# Fitting a helical minibinder to a DUF6673 domain

The chemical problem at this site is that a long run of aromatic and aliphatic side chains lies right beside a set of acidic ones. A binder has to cover the greasy surface while coping with carboxylates that are costly to take out of water. The target is a DUF6673 domain-containing protein from Eubacteriales (the sequence may be just one domain), and the binder is a 66-residue minibinder.

Target sequence: MIEVVLQGQTLKANLLNPEVSKRYEDGFDKVVKTFNEAAKCERGSDGIRMQCQAVIDYVTDIFGEEQAKKVFGESTDLLECMDILEEMYDIYEKHVTPKVTEKKQELIDRFSK

Starting binder: MSISSVSLRELLRALDESLREIIRSLRRQAEKFADAFARWYKRVTGASDDEVREVIEAVRAMFRRR

The two are predicted to dock like this:
Amino acid sequence: MIEVVLQGQTLKANLLNPEVSKRYEDGFDKVVKTFNEAAKCERGSDGIRMQCQAVIDYVTDIFGEEQAKKVFGESTDLLECMDILEEMYDIYEKHVTPKVTEKKQELIDRFSK
Amino acid sequence: MSISSVSLRELLRALDESLREIIRSLRRQAEKFADAFARWYKRVTGASDDEVREVIEAVRAMFRRR
């Protein structure tokens, strides 16, 4: 389990599990596709709802409903969802890389001089 | 390095490459996101092509800050 911070909330996910990492990559692509579809809505409010829901679904698919509720609270808006999407984009570089670096150093120490 | 320095080096490289590929994949998708958002923005606001280019660059900058 690796800790991630989204909107000031500490969440945990098994980000080095191959199924979770696949969902992370595929999920971002799905957000992109949904944002393209939102551009086709006749009502702007329908497009905004699709966009917000896509980001909510992405966080939910990685962290689960309970943890996602902490991030989004009772309601959200498109600008908040954009901020959260930026945070989701960062999670491997910001939160996974340090853990991988720690493991690399452990292996170097164990199997080197 | 003492034991199988080639094996340790190979292991560390494989670990790095897996992580880098996830990051690269997201970087490619973030570019596509900027285009998708700008398309929505143009449709909703009626923005000119120049305004759309500015929006694309602003969204790309959001992800480039690392």

All the structures and binding changes here come from computation, and none is measured. Each variant is built on the best design so far, the baseline, and compared with it.

## The middle of helix 1

The first change is p.Phe33Leu. The binder's Phe33 rests against target Val32, Phe35, Met82 and Leu85. Once it is introduced, the design becomes a tighter binder in the prediction. Leu33 keeps all those neighbors but Met82. Elsewhere, binder Leu19 loses target Val96 and Thr97, and binder Ser25 loses its hydrogen bond to target Glu25. Lost contacts don't explain a gain, though leucine may fit this hydrophobic patch more comfortably than a rigid ring. Leu33 enters the baseline.

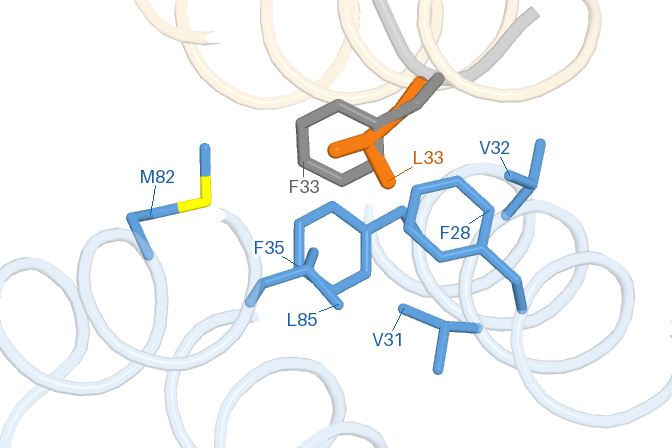
Close-up of p.Phe33Leu, with the old side chain in gray, the new one in orange and target residues, including Val32, Phe35, Met82 and Leu85, in blue. In every panel, a dashed line is a polar contact in that particular model; only those that persist from model to model count as bonds in the text.

## The C-terminal tail

Next, p.Arg66Gln replaces the binder's terminal arginine, which lies against target Asp90 and forms a salt bridge with it. The computed verdict is that this is probably a neutral change. Gln66 only grazes target Glu93. A salt bridge at an exposed chain end competes with water, so it may be worth little. Arg66 stays.

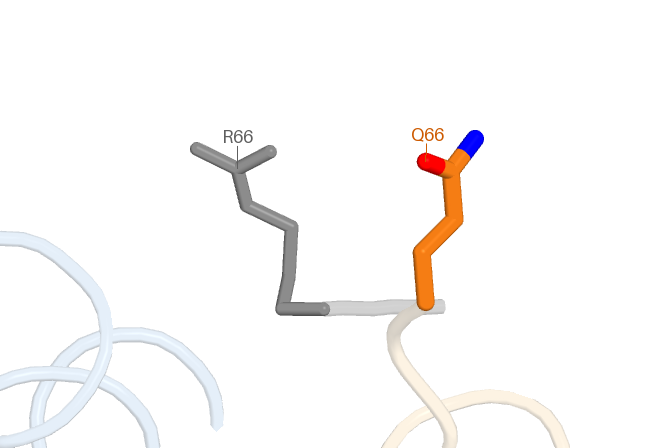
Close-up of p.Arg66Gln, with the old binder laid onto the new pose and no target residue near enough to draw.

## Helix 1 along the aromatic surface

The change p.Ile22Val trims a binder side chain that touches target Tyr24, Glu25 and Tyr92. This variant shows essentially unchanged predicted binding. Valine reaches the same partners, suggesting that the extra carbon is dispensable. Binder Ile3 picks up target Phe111 and binder Arg27 pairs with target Glu93, while the tail lets go of target Asp90. The baseline keeps Ile22.

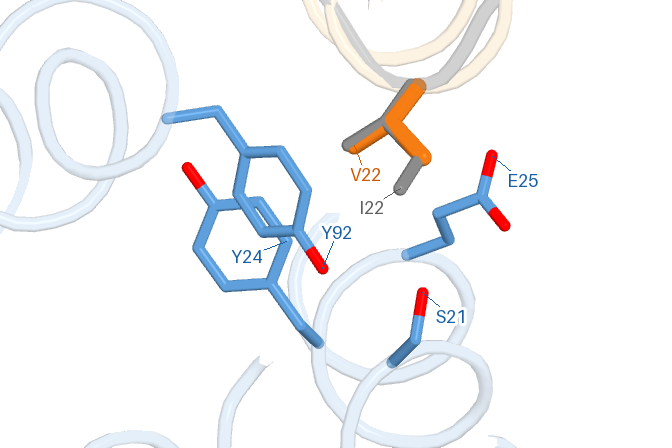
Close-up of p.Ile22Val with target Ser21, Tyr24, Glu25 and Tyr92.

With p.Leu33Arg, a positive charge replaces the binder leucine that sits on target Val32, Phe35 and Leu85. This leaves the design a far weaker binder by prediction. The complex has no reliable modelled arrangement, so new contacts can't be read. Presumably arginine would have to shed water among side chains that cannot compensate its charge. Leu33 is retained.

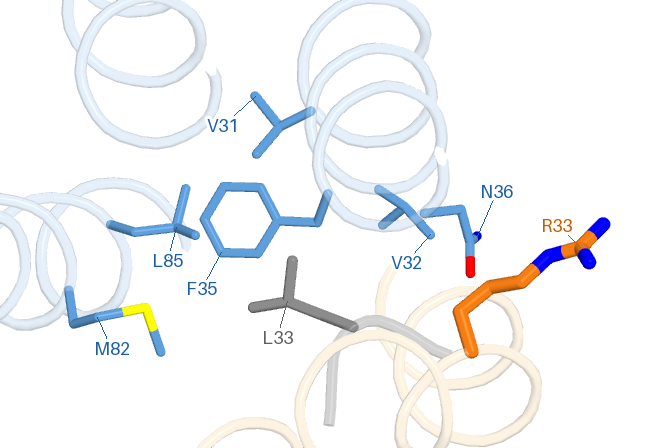
Close-up of p.Leu33Arg, laid onto the earlier design's pose, with target residues including Val32, Phe35 and Leu85.

One helical turn earlier, p.Ala30Glu alters a binder alanine that nestles against target Phe28 and Tyr89. As for this change, the design is expected to end up binding much worse. Its placement on the target becomes uncertain. Glutamate probably brings both too much bulk and an unpaired charge to a close approach between helix and rings. Ala30 remains.

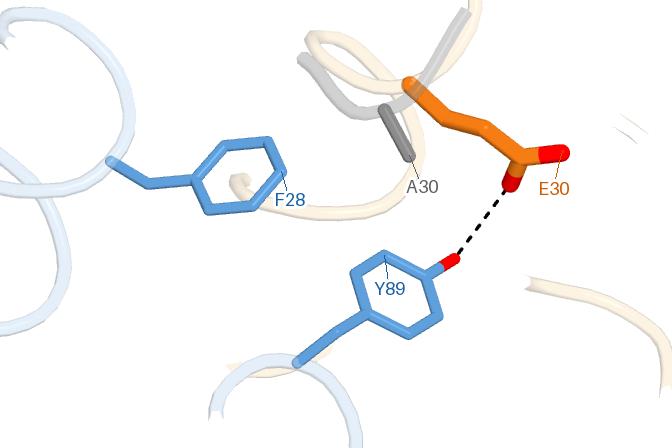
Close-up of p.Ala30Glu with target Phe28 and Tyr89.

The change p.Leu33His puts an imidazole where the binder's leucine meets target Val32, Phe35 and Leu85. Once it is made, the design is predicted to become a much weaker binder, with no trustworthy bound structure. Size alone is an unlikely cause, since the larger phenylalanine is accommodated. More likely, histidine's polar nitrogens find no hydrogen-bond partners. The baseline is unchanged.

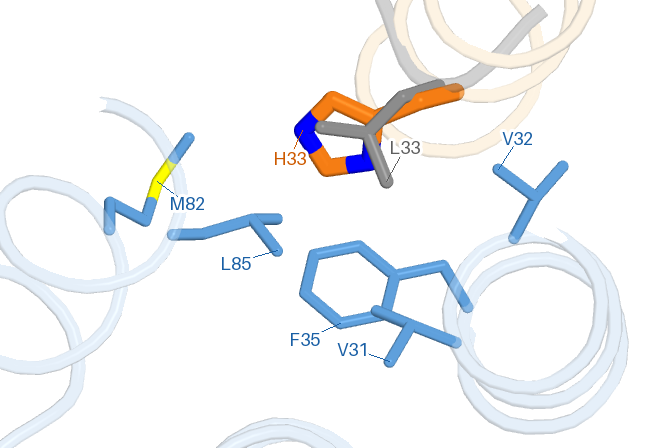
Close-up of p.Leu33His with target Val31, Val32, Phe35, Met82 and Leu85.

## The acidic border

Here p.Ile23Lys and p.Arg64Pro arrive together. The binder's Ile23 leans on target Glu93, while its Arg64, in the tail, has no lasting target contact. The prediction marks the pair as probably giving a better binder.

Lys23 still lies along Glu93, but adds a salt bridge to it and a hydrogen bond to target Thr97. Pro64 makes a backbone hydrogen bond to target Tyr89. In addition, binder Leu33 reaches target Phe28, binder Phe63 reaches target Leu85, and binder Arg43 bonds to the backbone of target Ala39. Lysine plausibly suits an acidic neighbor, and proline may steady the tail, but neither can be credited separately. Both are carried forward.

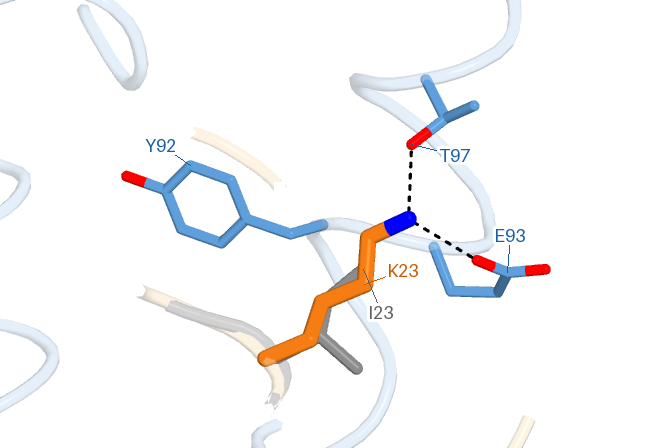
Close-up of p.Ile23Lys with target Tyr92, Glu93 and Thr97.

The change p.Gln29Ala shortens a binder glutamine that touches target Phe28 and Asp29 and hydrogen-bonds to the latter. The variant shows improved binding in the model. Ala29 keeps only the Phe28 contact. Alanine favors a helix and has no polar group to desolvate, which may outweigh an exposed hydrogen bond. It joins the baseline.

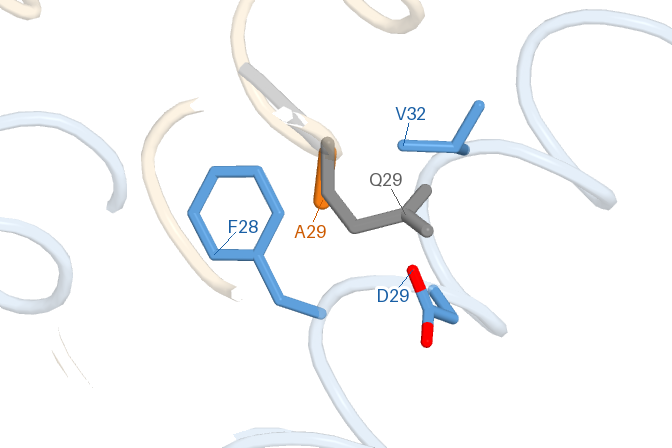
Close-up of p.Gln29Ala with target Phe28, Asp29 and Val32.

Nearby, p.Leu26Met swaps out a binder leucine surrounded by target Tyr24, Glu25, Phe28 and Tyr89. This leaves an about equally good binder, as computed. Met26 holds the aromatic partners and drops Glu25, which binder Ser25 now hydrogen-bonds. The rings seem content with either hydrophobic chain. Leu26 stays.

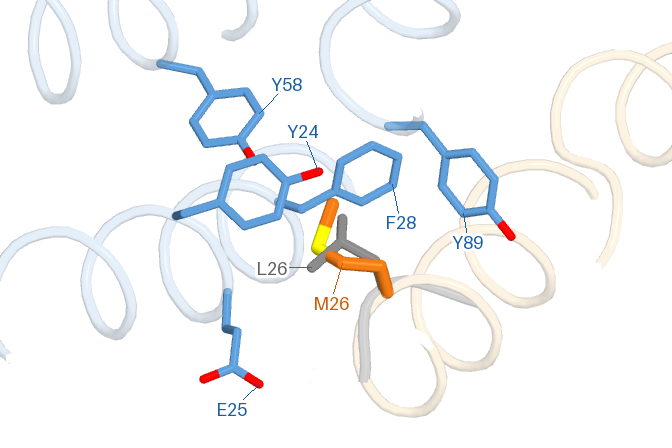
Close-up of p.Leu26Met with target Tyr24, Glu25, Phe28, Tyr58 and Tyr89.

## The tail beside target Tyr89

Now p.Arg66Gln is tried on the current baseline, where the binder's Arg66 merely lies against target Glu93. As for this variant, it ends up with better predicted binding. Gln66 touches target Tyr89 and Glu93, and hydrogen-bonds to the Tyr89 backbone and to target Asp90.

Why does the same change behave differently? This time arginine has no salt bridge to give up, and Pro64 may position the tail so that the amide finds partners, though the baseline has also changed elsewhere. Gln66 is adopted.

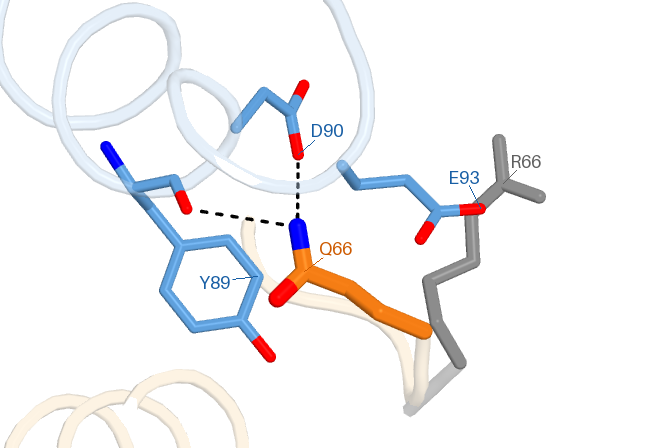
Close-up of p.Arg66Gln with target Tyr89, Asp90 and Glu93.

## The flanks of the hydrophobic surface

The change p.Ser25Arg lengthens a binder serine that sits against target Glu25. Once it is introduced, modelled binding is neither appreciably tighter nor weaker. Arg25 keeps that contact and forms salt bridges with target Asp26 and Asp29. These probably repay little more than the cost of desolvating the charges and ordering a flexible side chain. Ser25 is kept.

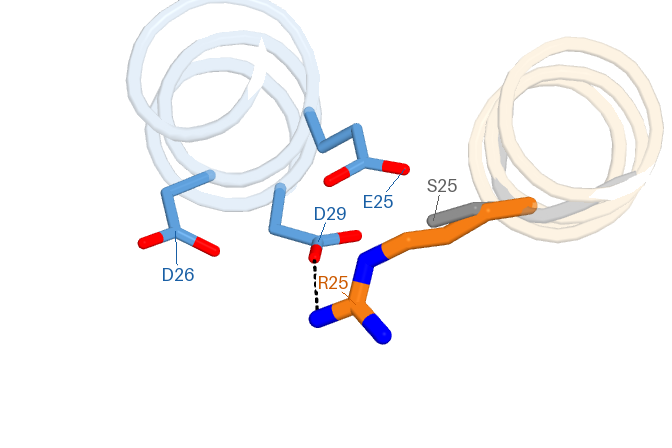
Close-up of p.Ser25Arg with target Glu25, Asp26 and Asp29.

On helix 2, p.Met62His replaces a binder methionine lying across target Met82 and Glu86. The computed call is that this is probably a worse binder. His62 touches and hydrogen-bonds to Glu86 but loses Met82, which suggests that the nonpolar contact is worth more than the added bond. Met62 stays.

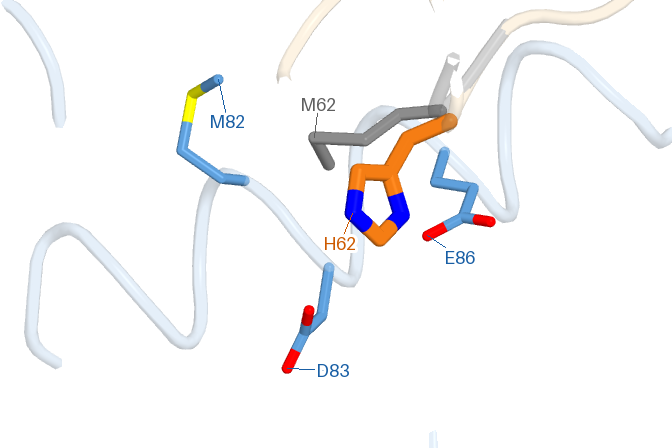
Close-up of p.Met62His with target Met82, Asp83 and Glu86.

Another variant combines p.Arg43Glu and p.Met62Trp. The binder's Arg43 currently hydrogen-bonds to the backbone of target Cys41, and its Met62 touches target Met82 and Glu86. The variant shows greatly reduced predicted binding.

Glu43 only brushes target Ala39, while Trp62 keeps methionine's partners and adds target Leu85. Binder Asp16 gains contact with target Lys104, but binder Lys23 loses target Tyr92 and Thr97, and binder Phe63 loses its backbone bond to target Tyr89. Glutamate cannot replace arginine as a hydrogen-bond donor, and tryptophan's bulk may displace the binder. Either or both could be responsible, and neither is kept.

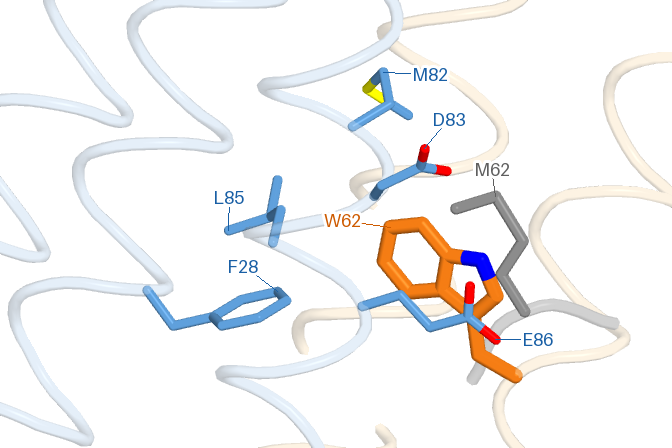
Close-up of p.Met62Trp with target Phe28, Met82, Asp83, Leu85 and Glu86.

## Helix 1 around target Phe28

The change p.Leu26Met returns, now with Gln66 in the baseline and binder Leu26 still among target Tyr24, Glu25, Phe28 and Tyr89. Again it leaves predicted binding about equally good. Methionine keeps the rings and loses Glu25, and binder Ser25 trades packing against that glutamate for a hydrogen bond. The repeat supports some tolerance here, and Leu26 remains.

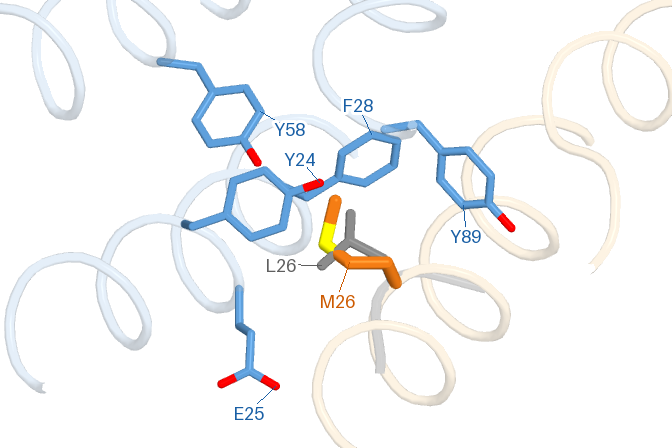
Close-up of p.Leu26Met on the Gln66 baseline, with target residues including Tyr24, Phe28 and Tyr89.

With p.Ala29Asp, a carboxylate replaces the binder methyl group that touches target Phe28. The design ends up binding worse, according to the prediction. The binder's Asp29 still touches Phe28 but also presses against the target's own Asp29, putting like charges close together. Binder Lys23 loses target Tyr92 and Thr97, and binder Ser25 loses target Glu25. Repulsion is the likely cause, perhaps compounded by aspartate's poor helix propensity. Ala29 stays.

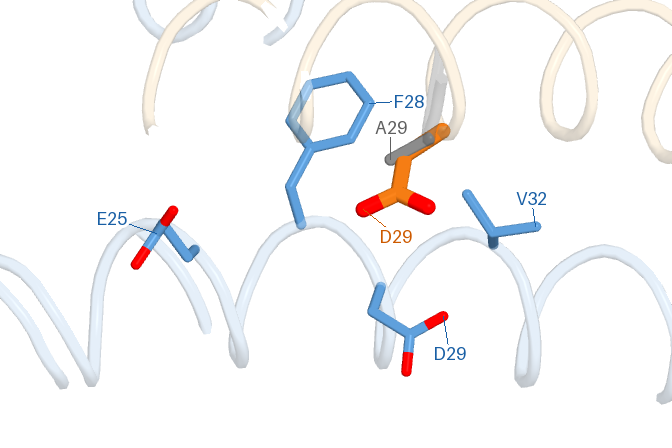
Close-up of p.Ala29Asp with target Glu25, Phe28, Asp29 and Val32.

The change p.Leu33Val shortens the binder leucine that now contacts target Phe28, Val32, Phe35 and Leu85. Once valine is in place, the design is expected to be a weaker binder. Val33 has the same neighbors, although binder Trp40 loses target Ala38. The shorter, beta-branched side chain probably fills the space less well and suits a helix less. Leu33 is retained.

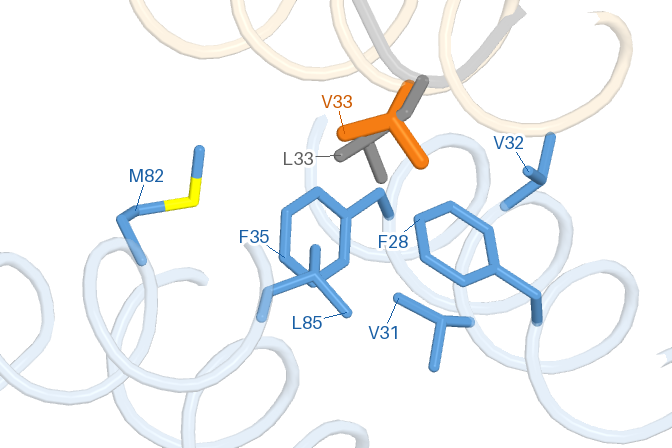
Close-up of p.Leu33Val with target residues including Phe28, Val32, Phe35 and Leu85.

## The N-terminal end of helix 1

The change p.Ile3Leu affects a binder residue with no consistent target contact. The computed reading is that it is probably neutral. Leu3 doesn't engage the target either, which fits that result, and the only new interaction is a distant hydrogen bond from binder Ser25 to target Glu25. Ile3 stays.

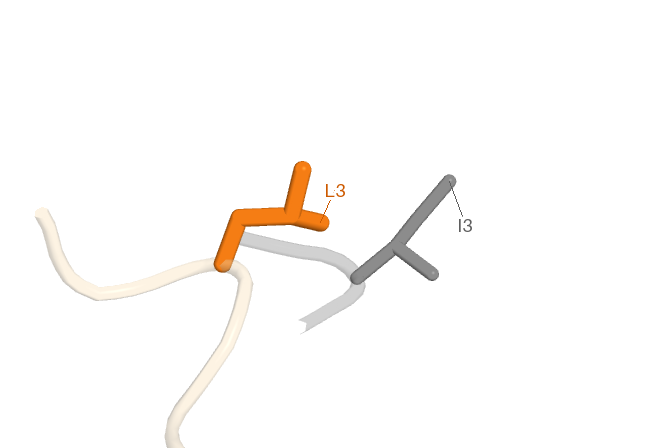
Close-up of p.Ile3Leu, with the old binder laid onto the new pose and no target residue within drawing range.

## The whole interface

The best design carries p.Ile23Lys, p.Gln29Ala, p.Phe33Leu, p.Arg64Pro and p.Arg66Gln. It is predicted to bind far better than the starting design, and its interface is modelled with confidence.

Final binder: MSISSVSLRELLRALDESLREIKRSLRRAAEKLADAFARWYKRVTGASDDEVREVIEAVRAMFPRQ

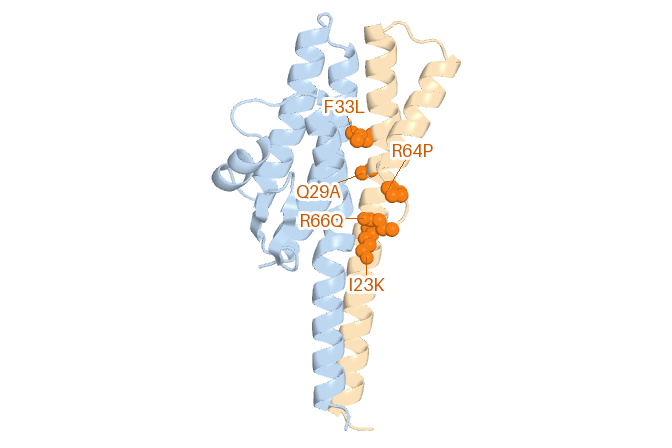
The whole final complex, with the target in pale blue, the binder in pale orange and side chains that differ from the start as orange spheres.

So what does this target want? The predictions favor a hydrophobic stripe along binder helix 1. Leucine is the best of the residues tried at position 33, facing target Phe28, Val32, Phe35 and Leu85. Small alanines suit positions 29 and 30 beside target Phe28, while position 22 takes isoleucine or valine and position 26 leucine or methionine. Binder Leu8, Leu12, Leu15 and Leu19 extend the stripe in one direction and Phe37 and Trp40 in the other, though none of these is varied. On helix 2, Met62 is favored over histidine against target Met82.

Polar groups fare best at the edges. The models favor Lys23, beside target Glu93 and Thr97, together with Pro64, and in that setting Gln66 beside target Tyr89 and Asp90. They argue against arginine or histidine at binder position 33, acids at 29 or 30, and the combination of Glu43 with Trp62. Extra salt bridges, like those of binder Arg25, do not guarantee better predicted binding.